Side-chain substitutions in a minibinder against a DUF4188 domain-containing protein

A tryptophan on a loop is the most distinctive residue of this binding site, which lies on a DUF4188 domain-containing protein from Actinomycetota. The binder is a helical miniprotein of 82 residues. All structures and effects on binding described here are predicted by computation, and none is an experimental result.

The target sequence, possibly a single domain of the protein, is: MAKTIHTGRLTTASDAESVVFLLGMRINRLWAVPEVARVGIAMGRMIAELLRHGNLGLLSARTFVSGRDVMVVQYWRSAEELQEYARADGRHHLPAWRDFNHTMRAAAHIGIWHETYRVAPGMYEAIYVNMPSFGLAAATGGPEPIGAGRHSAAARLSGVEDRPVMEPS

The starting binder is: MKFFDLFSFLGLDENQQKKMEKIVEEVIKELGIENVLKKESVVGLGFGFKLLLNANGIDFDDLTEKDKKKLFKQFIKAALNQ

In silico complex, binder last:
């Protein structure tokens, strides 16, 4: 089934703090079957844990694959909840890091990385045109129509309104 | 936890989820390993298989059902026998 497309120009419903977590992998050696299998199993366990425990602070996630690279974009409610998830004993994310460090370090067949961005309220903007629920909007209960004076990226980031050619009521 | 939920999290559309699930279920049954691996591990192996194909320039969707099954079986056997 196709996802529902929300027509028109839309933005996010929230101005709250947002945490963007990028988690990625690169296959450095073609046909690295044991290493890719181990990472795949670790990812499956991580995803199953996150789906089973929907109250951990993960708001949404989406996986992108391009050639040798995979990246999972995650939106978290807070950095503290992400940190707590990453530190807690028994988390599949933590065991996957330990397996990687122990078994794959010397061969360098698989690379992994992550980046964490903590974004203060009002320090981000988004636009969606003819998109299904996606990205930050999916994480924050949008998308919603763009408010008056907010049609440009500059207005959404700066808080200085665009002044459309319209009479106020 | 259903395979659909886990594959959906990995960004596959519904048709791709059904195709991947069919291949995964048939292969794990044929190899007799459905009681050895948890569902999330099997889903992860399917995703890893797709990633390895993509890294080598092979599109999973371009393979026949027969070839998908043959190659995934080889992938699983290599992963388990390493």
């Amino acid at each position: 089934m196709a996802k529902t497309i929300h027509t028109g120009r839309l933005t996010t419903a929230s101005d709250a703090e947002s945490v963007v977590f990028l988690l990625g992998m690169r296959i450095n050696r073609l046909w690295a079957v044991p290493e890719v299998a181990r990472v795949g199993i670790a990812m499956g366990r991580m995803i199953a844990e996150l789906l089973r425990h929907g109250n951990l602070g993960l708001l949404s996630a989406r996986t992108f694959v391009s050639g040798r690279d995979v990246m999972v974009v995650q939106y978290w409610r807070s950095a503290e909840e992400l940190q707590e998830y990453a530190r807690a004993d028994g988390r599949h994310h933590l065991p996957a890091w330990r397996d990687f460090n122990h078994t794959m370090r010397a061969a360098a067949h698989i690379g992994i990385w992550h980046e964490t961005y903590r974004v203060a309220p009002g320090m981000y903007e988004a636009i969606y045109v003819n998109m299904p629920s996606f990205g930050l909007a999916a994480a924050t209960g949008g998308p919603e129509p763009i408010g008056a004076g907010r049609h440009s990226a500059a207005a959404r980031l700066s808080g200085v309104e665009d002044r459309p050619v319209m009479e106020p009521s | 936890m259903k395979f659909f939920d886990l594959f959906s999290f990995l960004g596959l559309d519904e048709n791709q989820q059904k195709k991947m699930e069919k291949i995964v279920e048939e292969v794990i049954k044929e190899l007799g390993i459905e009681n050895v691996l948890k569902k999330e591990s099997v889903v992860g192996l399917g995703f890893g298989f797709k990633l390895l194909l993509n890294a080598n320039g092979i599109d999973f969707d371009d393979l026949t059902e027969k070839d998908k099954k043959k190659l995934f079986k080889q992938f699983i056997k290599a992963a388990l026998n390493q």

Besides that tryptophan, Trp31, the site includes a largely nonpolar helical stretch from Val33 to Arg52 and strand residues such as Thr63, Val65 and Val70. The binder meets it mainly through helix 3, supported by helices 1 and 4. Each step makes substitutions in the parent, meaning the best binder so far, and is judged against it.

The first step, p.Leu45Val, is predicted to weaken binding. In the parent, Leu45 on helix 3 rests against target Ala37 and Ile41. The variant cannot be placed reliably on the target, so its contacts are unknown. Valine is shorter and less suited to a helix, and either property may account for the loss. Leucine stays.

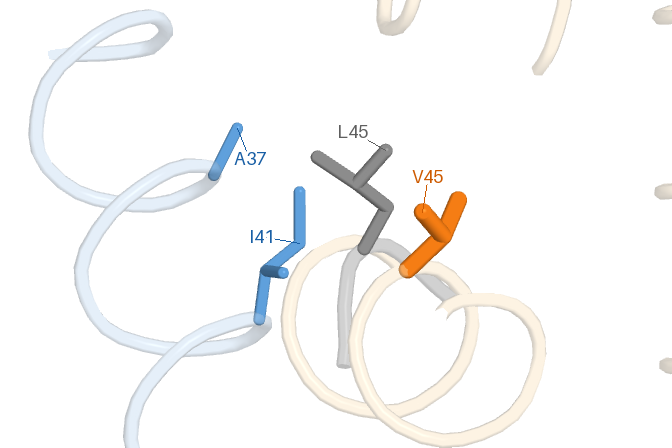
The p.Leu45Val substitution, with the old side chain in gray, the new one in orange, and target Ala37 and Ile41 in blue. These views use one predicted model apiece and draw its polar contacts as dashes; only those that persist from model to model count as bonds in the text.

With p.Gly44Phe, the modelled interaction gets weaker. Binder Gly44, on helix 3, only grazes target Gly40, Ile41 and Gly44, whereas phenylalanine lies against Gly40, Met43 and Ile47. Elsewhere, however, binder Met1, Leu10 and Glu40 lose touch with target Leu51, Ile47 and Arg45, respectively. The ring probably disturbs a close fit between the helices, and it is not kept.

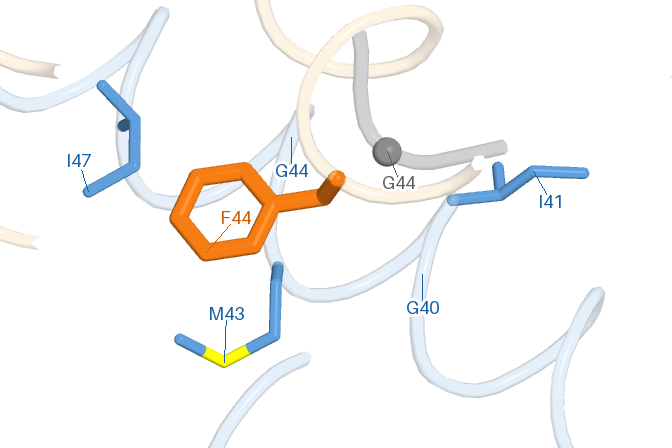
The p.Gly44Phe substitution beside target Gly40, Ile41, Met43, Gly44 and Ile47.

The combination p.Glu40Thr + p.Asn56Ile + p.Phe75Trp is predicted to impair binding severely. On the parent's helix 3, Glu40 lies along target Gly44, Arg45 and Ala48, and Asn56 touches target Leu30 and hydrogen-bonds to Trp31. Phe75, on helix 4, covers target Val33 and Ala37. No dependable complex emerges for the variant. Isoleucine cannot make a side-chain hydrogen bond and tryptophan may crowd its small partners, but the effects cannot be separated, and the parent stands.

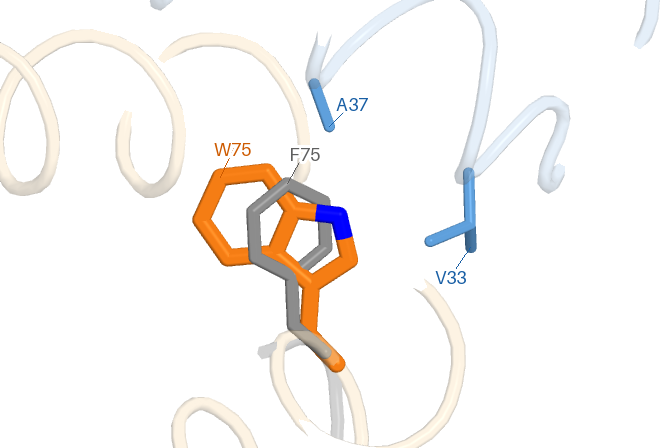
The p.Phe75Trp substitution laid onto the parent's pose, with target Val33 and Ala37.

Next comes p.Phe9Trp + p.Ser41Gly + p.Asn56Asp, for which predicted binding is far weaker. In the parent, Phe9 on helix 1 contacts target Ile47 and Ala61, and Ser41 on helix 3 contacts target Ile41. The variant's position is uncertain. A larger ring, a helix loosened by glycine, or a new charge beside target Leu30 and Trp31 could each contribute. All three substitutions are dropped.

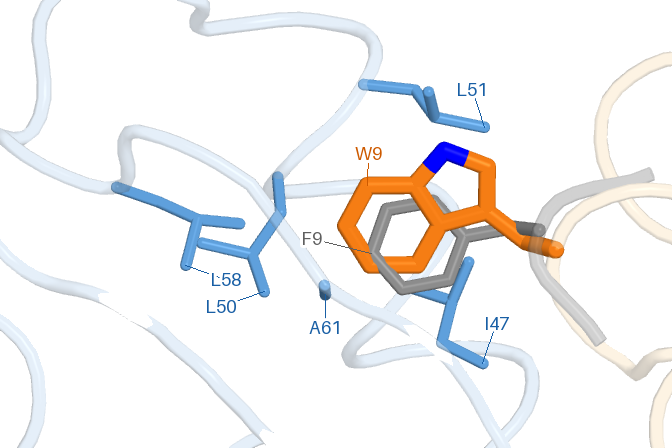
The p.Phe9Trp substitution among target Ile47, Leu50, Leu51, Leu58 and Ala61.

The single substitution p.Phe9Val leaves predicted binding about the same. Valine keeps the contacts with target Ile47 and Ala61, and its backbone hydrogen-bonds to target Thr63. A smaller nonpolar group thus seems adequate here, although it brings no clear gain and the parent retains phenylalanine.

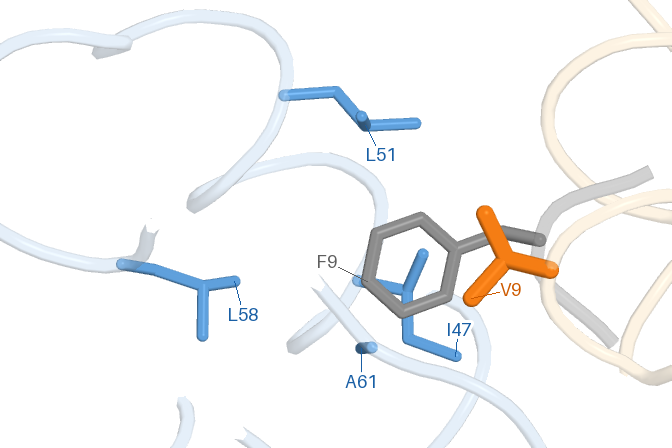
The p.Phe9Val substitution with target Ile47, Leu51, Leu58 and Ala61.

On helix 3, p.Leu52Phe is predicted to diminish binding. The parent's leucine sits against target Trp31, Val33 and Val36, where the loop meets the helix. No trustworthy arrangement is found with phenylalanine. Since both side chains are hydrophobic, the likely difficulty is the size and flat shape of the ring. Leu52 is retained.

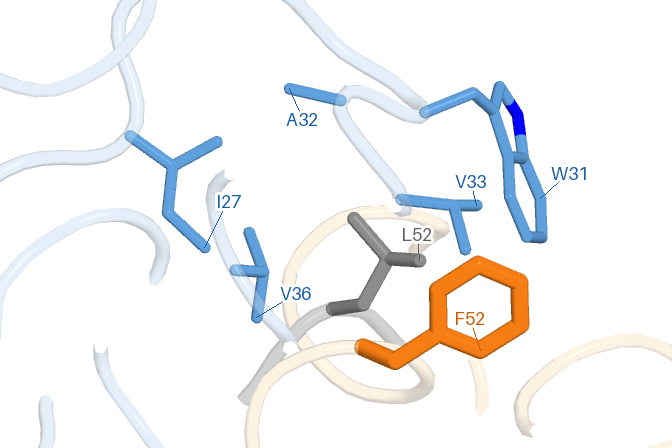
The p.Leu52Phe substitution overlaid on the parent's pose, near target Ile27, Trp31, Val33 and Val36.

When p.Met1Leu + p.Glu40Gln + p.Phe47Leu is introduced, the modelled interaction gets much weaker. The parent's N-terminal Met1 touches target Ala48, Leu51 and Arg52, while Phe47 on helix 3 spans target Met43, Thr63, Val65 and Val70. Leucine may be too small to reach across this patch of helix and strand. That remains conjecture, since the variant has no well-defined placement and also alters the terminus and removes the charge of Glu40. The set is discarded.

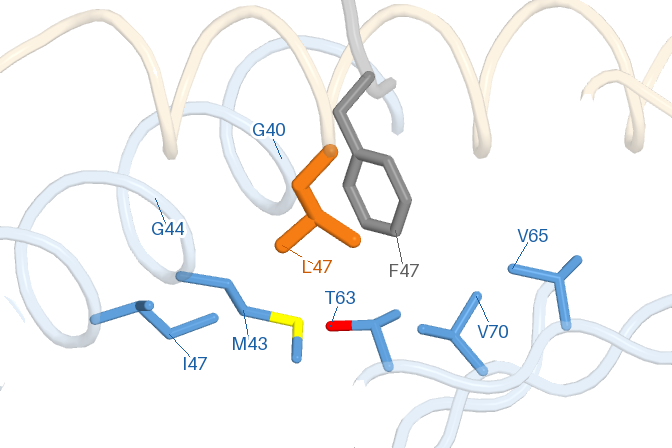
The p.Phe47Leu substitution with target Met43, Ile47, Thr63, Val65 and Val70.

The step p.Glu40Tyr + p.Ala55Trp + p.Ala79Leu is predicted to weaken binding greatly. Binder Ala55, on helix 3, fits against target Ile27 and Arg68, and Ala79, on helix 4, just reaches target Ala37. Together with the tyrosine at position 40, the replacements add bulk where the proteins already meet. Crowding is plausible, but there is no reliable model of the complex to locate it. The parent is unchanged.

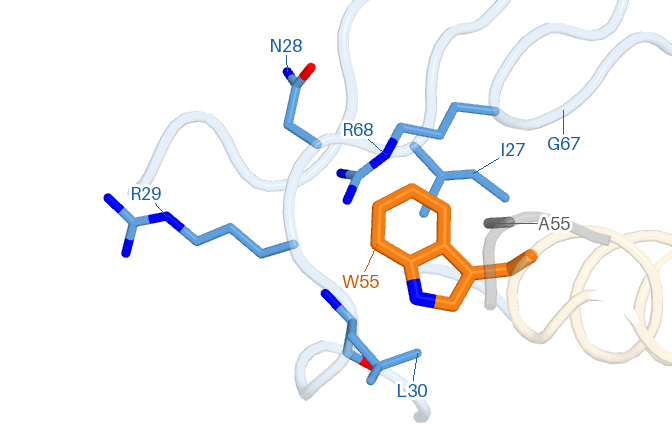
The p.Ala55Trp substitution near target Ile27, Leu30, Gly67 and Arg68.

For p.Asp5Tyr + p.Glu14Tyr + p.Gly44Ser, predicted binding is much weaker. In the parent, Asp5 on helix 1 brushes target Leu51, and Glu14 on helix 2 hydrogen-bonds to the backbone of the target's Met1. How the variant would sit is unresolved. Even serine may be too large at binder position 44, in keeping with the earlier phenylalanine result, though the tyrosines could equally be responsible. None is carried forward.

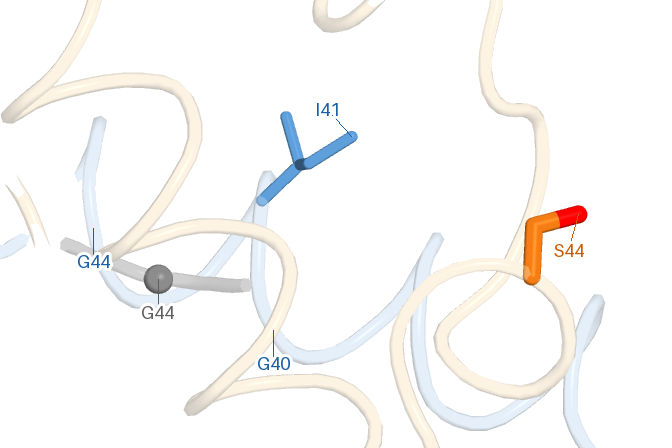
The p.Gly44Ser substitution superimposed on the parent's pose, opposite target Gly40, Ile41 and Gly44.

Made alone, p.Glu14Arg has little effect on predicted binding. Arginine gives up the glutamate's hydrogen bond and packing with target Met1 and finds no lasting partner. Binder Phe9 gains target Val72, while binder Met1 and Phe47 lose target Leu51 and Thr63, respectively. Tolerance of a charge reversal suggests that the link to the target's terminus matters little. Glu14 remains.

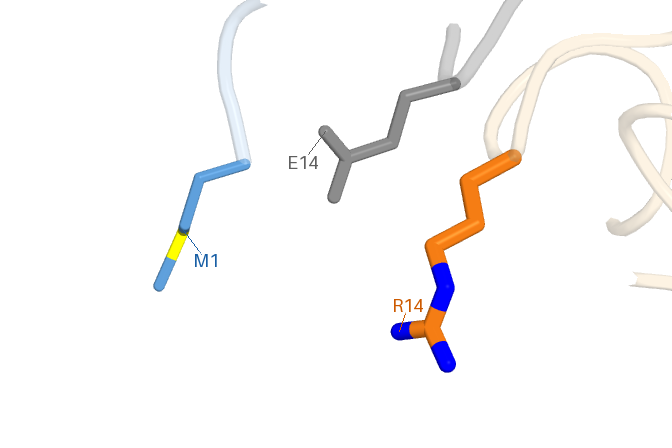
The p.Glu14Arg substitution and target Met1.

On helix 4, p.Ala79Val is predicted to impair binding. Valine turns a glancing approach to target Ala37 into full contact, yet binder Met1 parts from target Leu51 and binder Phe47 from target Val65. The branched side chain may shift the binder enough to spoil packing elsewhere. Alanine is kept.

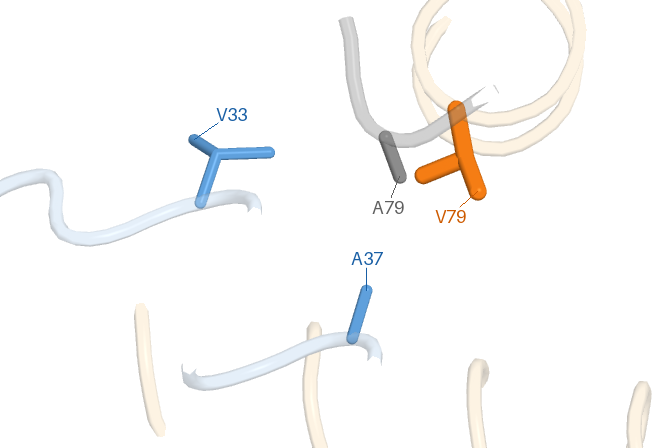
The p.Ala79Val substitution beside target Val33 and Ala37.

On helix 3, p.Ser41Glu is predicted to strengthen binding greatly. Serine touches only target Ile41. Glutamate preserves that contact and extends to target Arg45, lying against it and forming a salt bridge, while binder Glu40 loses its own contact with the arginine. The gain probably comes from a side chain long enough to cover the isoleucine and bring a negative charge to a positive partner. This variant becomes the parent.

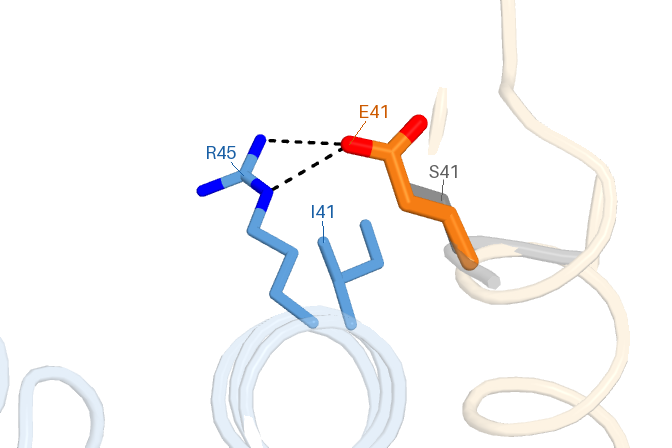
The p.Ser41Glu substitution with target Ile41 and Arg45.

Adding p.Leu51Ala + p.Asn56Arg + p.Lys68Ala is predicted to improve binding. On helix 3, Leu51 rests on target Val65 and Val70, whereas alanine only skims Ile27 and Val70. Arg56 keeps the contact with target Leu30 and exchanges the hydrogen bond to Trp31 for one to the Leu30 backbone. Binder position 68, on helix 4, has no persistent target contact before or after.

The surrounding interface also rearranges. Binder Leu52 leaves target Trp31 and Val33 for Leu30, binder Ile58 also leaves Trp31, and binder Phe9 and Glu40 pick up target Leu51 and Arg45, respectively. The smaller alanine and longer arginine may let helix 3 settle differently, but no single substitution can be credited. All three pass into the new parent.

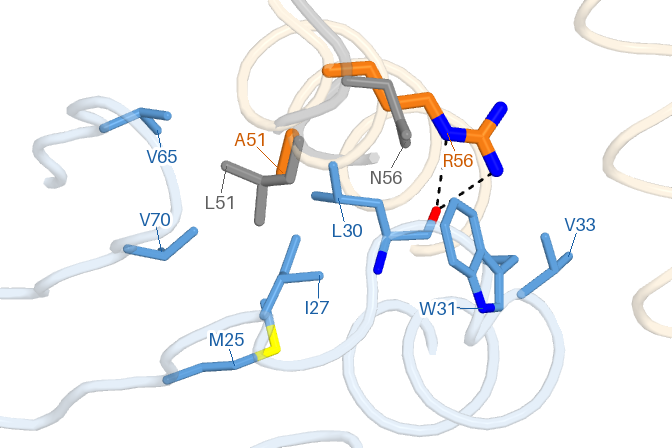
The p.Leu51Ala + p.Asn56Arg substitutions with target Ile27, Leu30, Trp31, Val65 and Val70.

Repeated in this background, p.Phe9Val leaves the modelled interaction essentially unchanged. Both side chains touch target Ile47, Leu51 and Ala61, and both residues make a backbone hydrogen bond with target Thr63. Valine adds a bond between the two backbones there, without evident benefit. The ring again appears dispensable, although Phe9 stays in the parent.

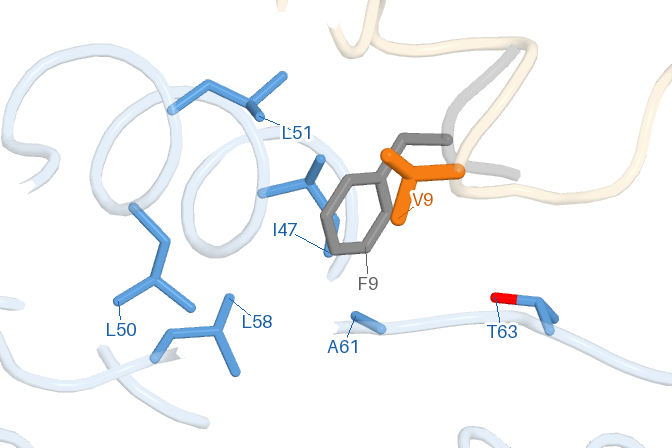
The p.Phe9Val substitution near target Ile47, Leu51, Ala61 and Thr63.

With p.Phe7Tyr, on helix 1, predicted binding is about level with that of the parent. Neither residue engages the target consistently, so the added hydroxyl has no apparent partner there. Binder Met1 releases target Ala48, Leu51 and Arg52 as binder Phe3 takes up Leu51, which suggests that these terminal contacts are minor or replaceable. The substitution is not adopted.

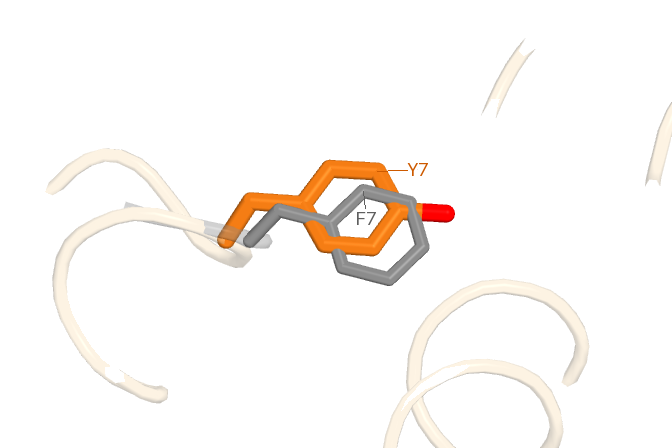
The p.Phe7Tyr substitution, with no target residue near enough to be drawn.

The best design overall carries p.Ser41Glu + p.Leu51Ala + p.Asn56Arg + p.Lys68Ala. Its predicted binding is far stronger than that of the starting binder, and its interface is modelled with confidence. Its sequence is: MKFFDLFSFLGLDENQQKKMEKIVEEVIKELGIENVLKKEEVVGLGFGFKALLNARGIDFDDLTEKDAKKLFKQFIKAALNQ

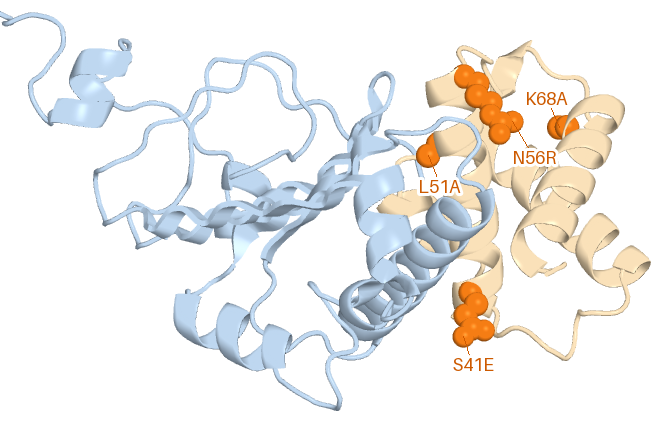
The final complex, with the target in pale blue, the binder in pale orange, and side chains that differ from the start as orange spheres.

Against this target, the predictions favor a hydrophobic face on helix 3 with polar anchors at either end. Binder Leu45 covers target Ala37 and Ile41, Phe47 spans the patch around target Met43 and Val65, and Leu52 meets target Ile27, Leu30 and Val36. On the flanks, binder Leu6, Leu10 and either phenylalanine or valine at position 9 gather around target Ile47, while Phe75 covers target Val33 and Ala37. The clearest preference is for glutamate at binder position 41, paired with target Arg45. Arginine at position 56, bonded to the backbone of target Leu30, is favored in company with alanines at 51 and 68, and in that setting contact with target Trp31 appears unnecessary.

The predictions disfavor shortening binder Leu45 to valine, enlarging Leu52 to phenylalanine, and adding bulk at Gly44 or Ala79, where a local gain in contact comes with losses elsewhere. Keeping binder Glu40, Phe47 and Ala55 is also prudent, although the evidence for them comes only from combined substitutions.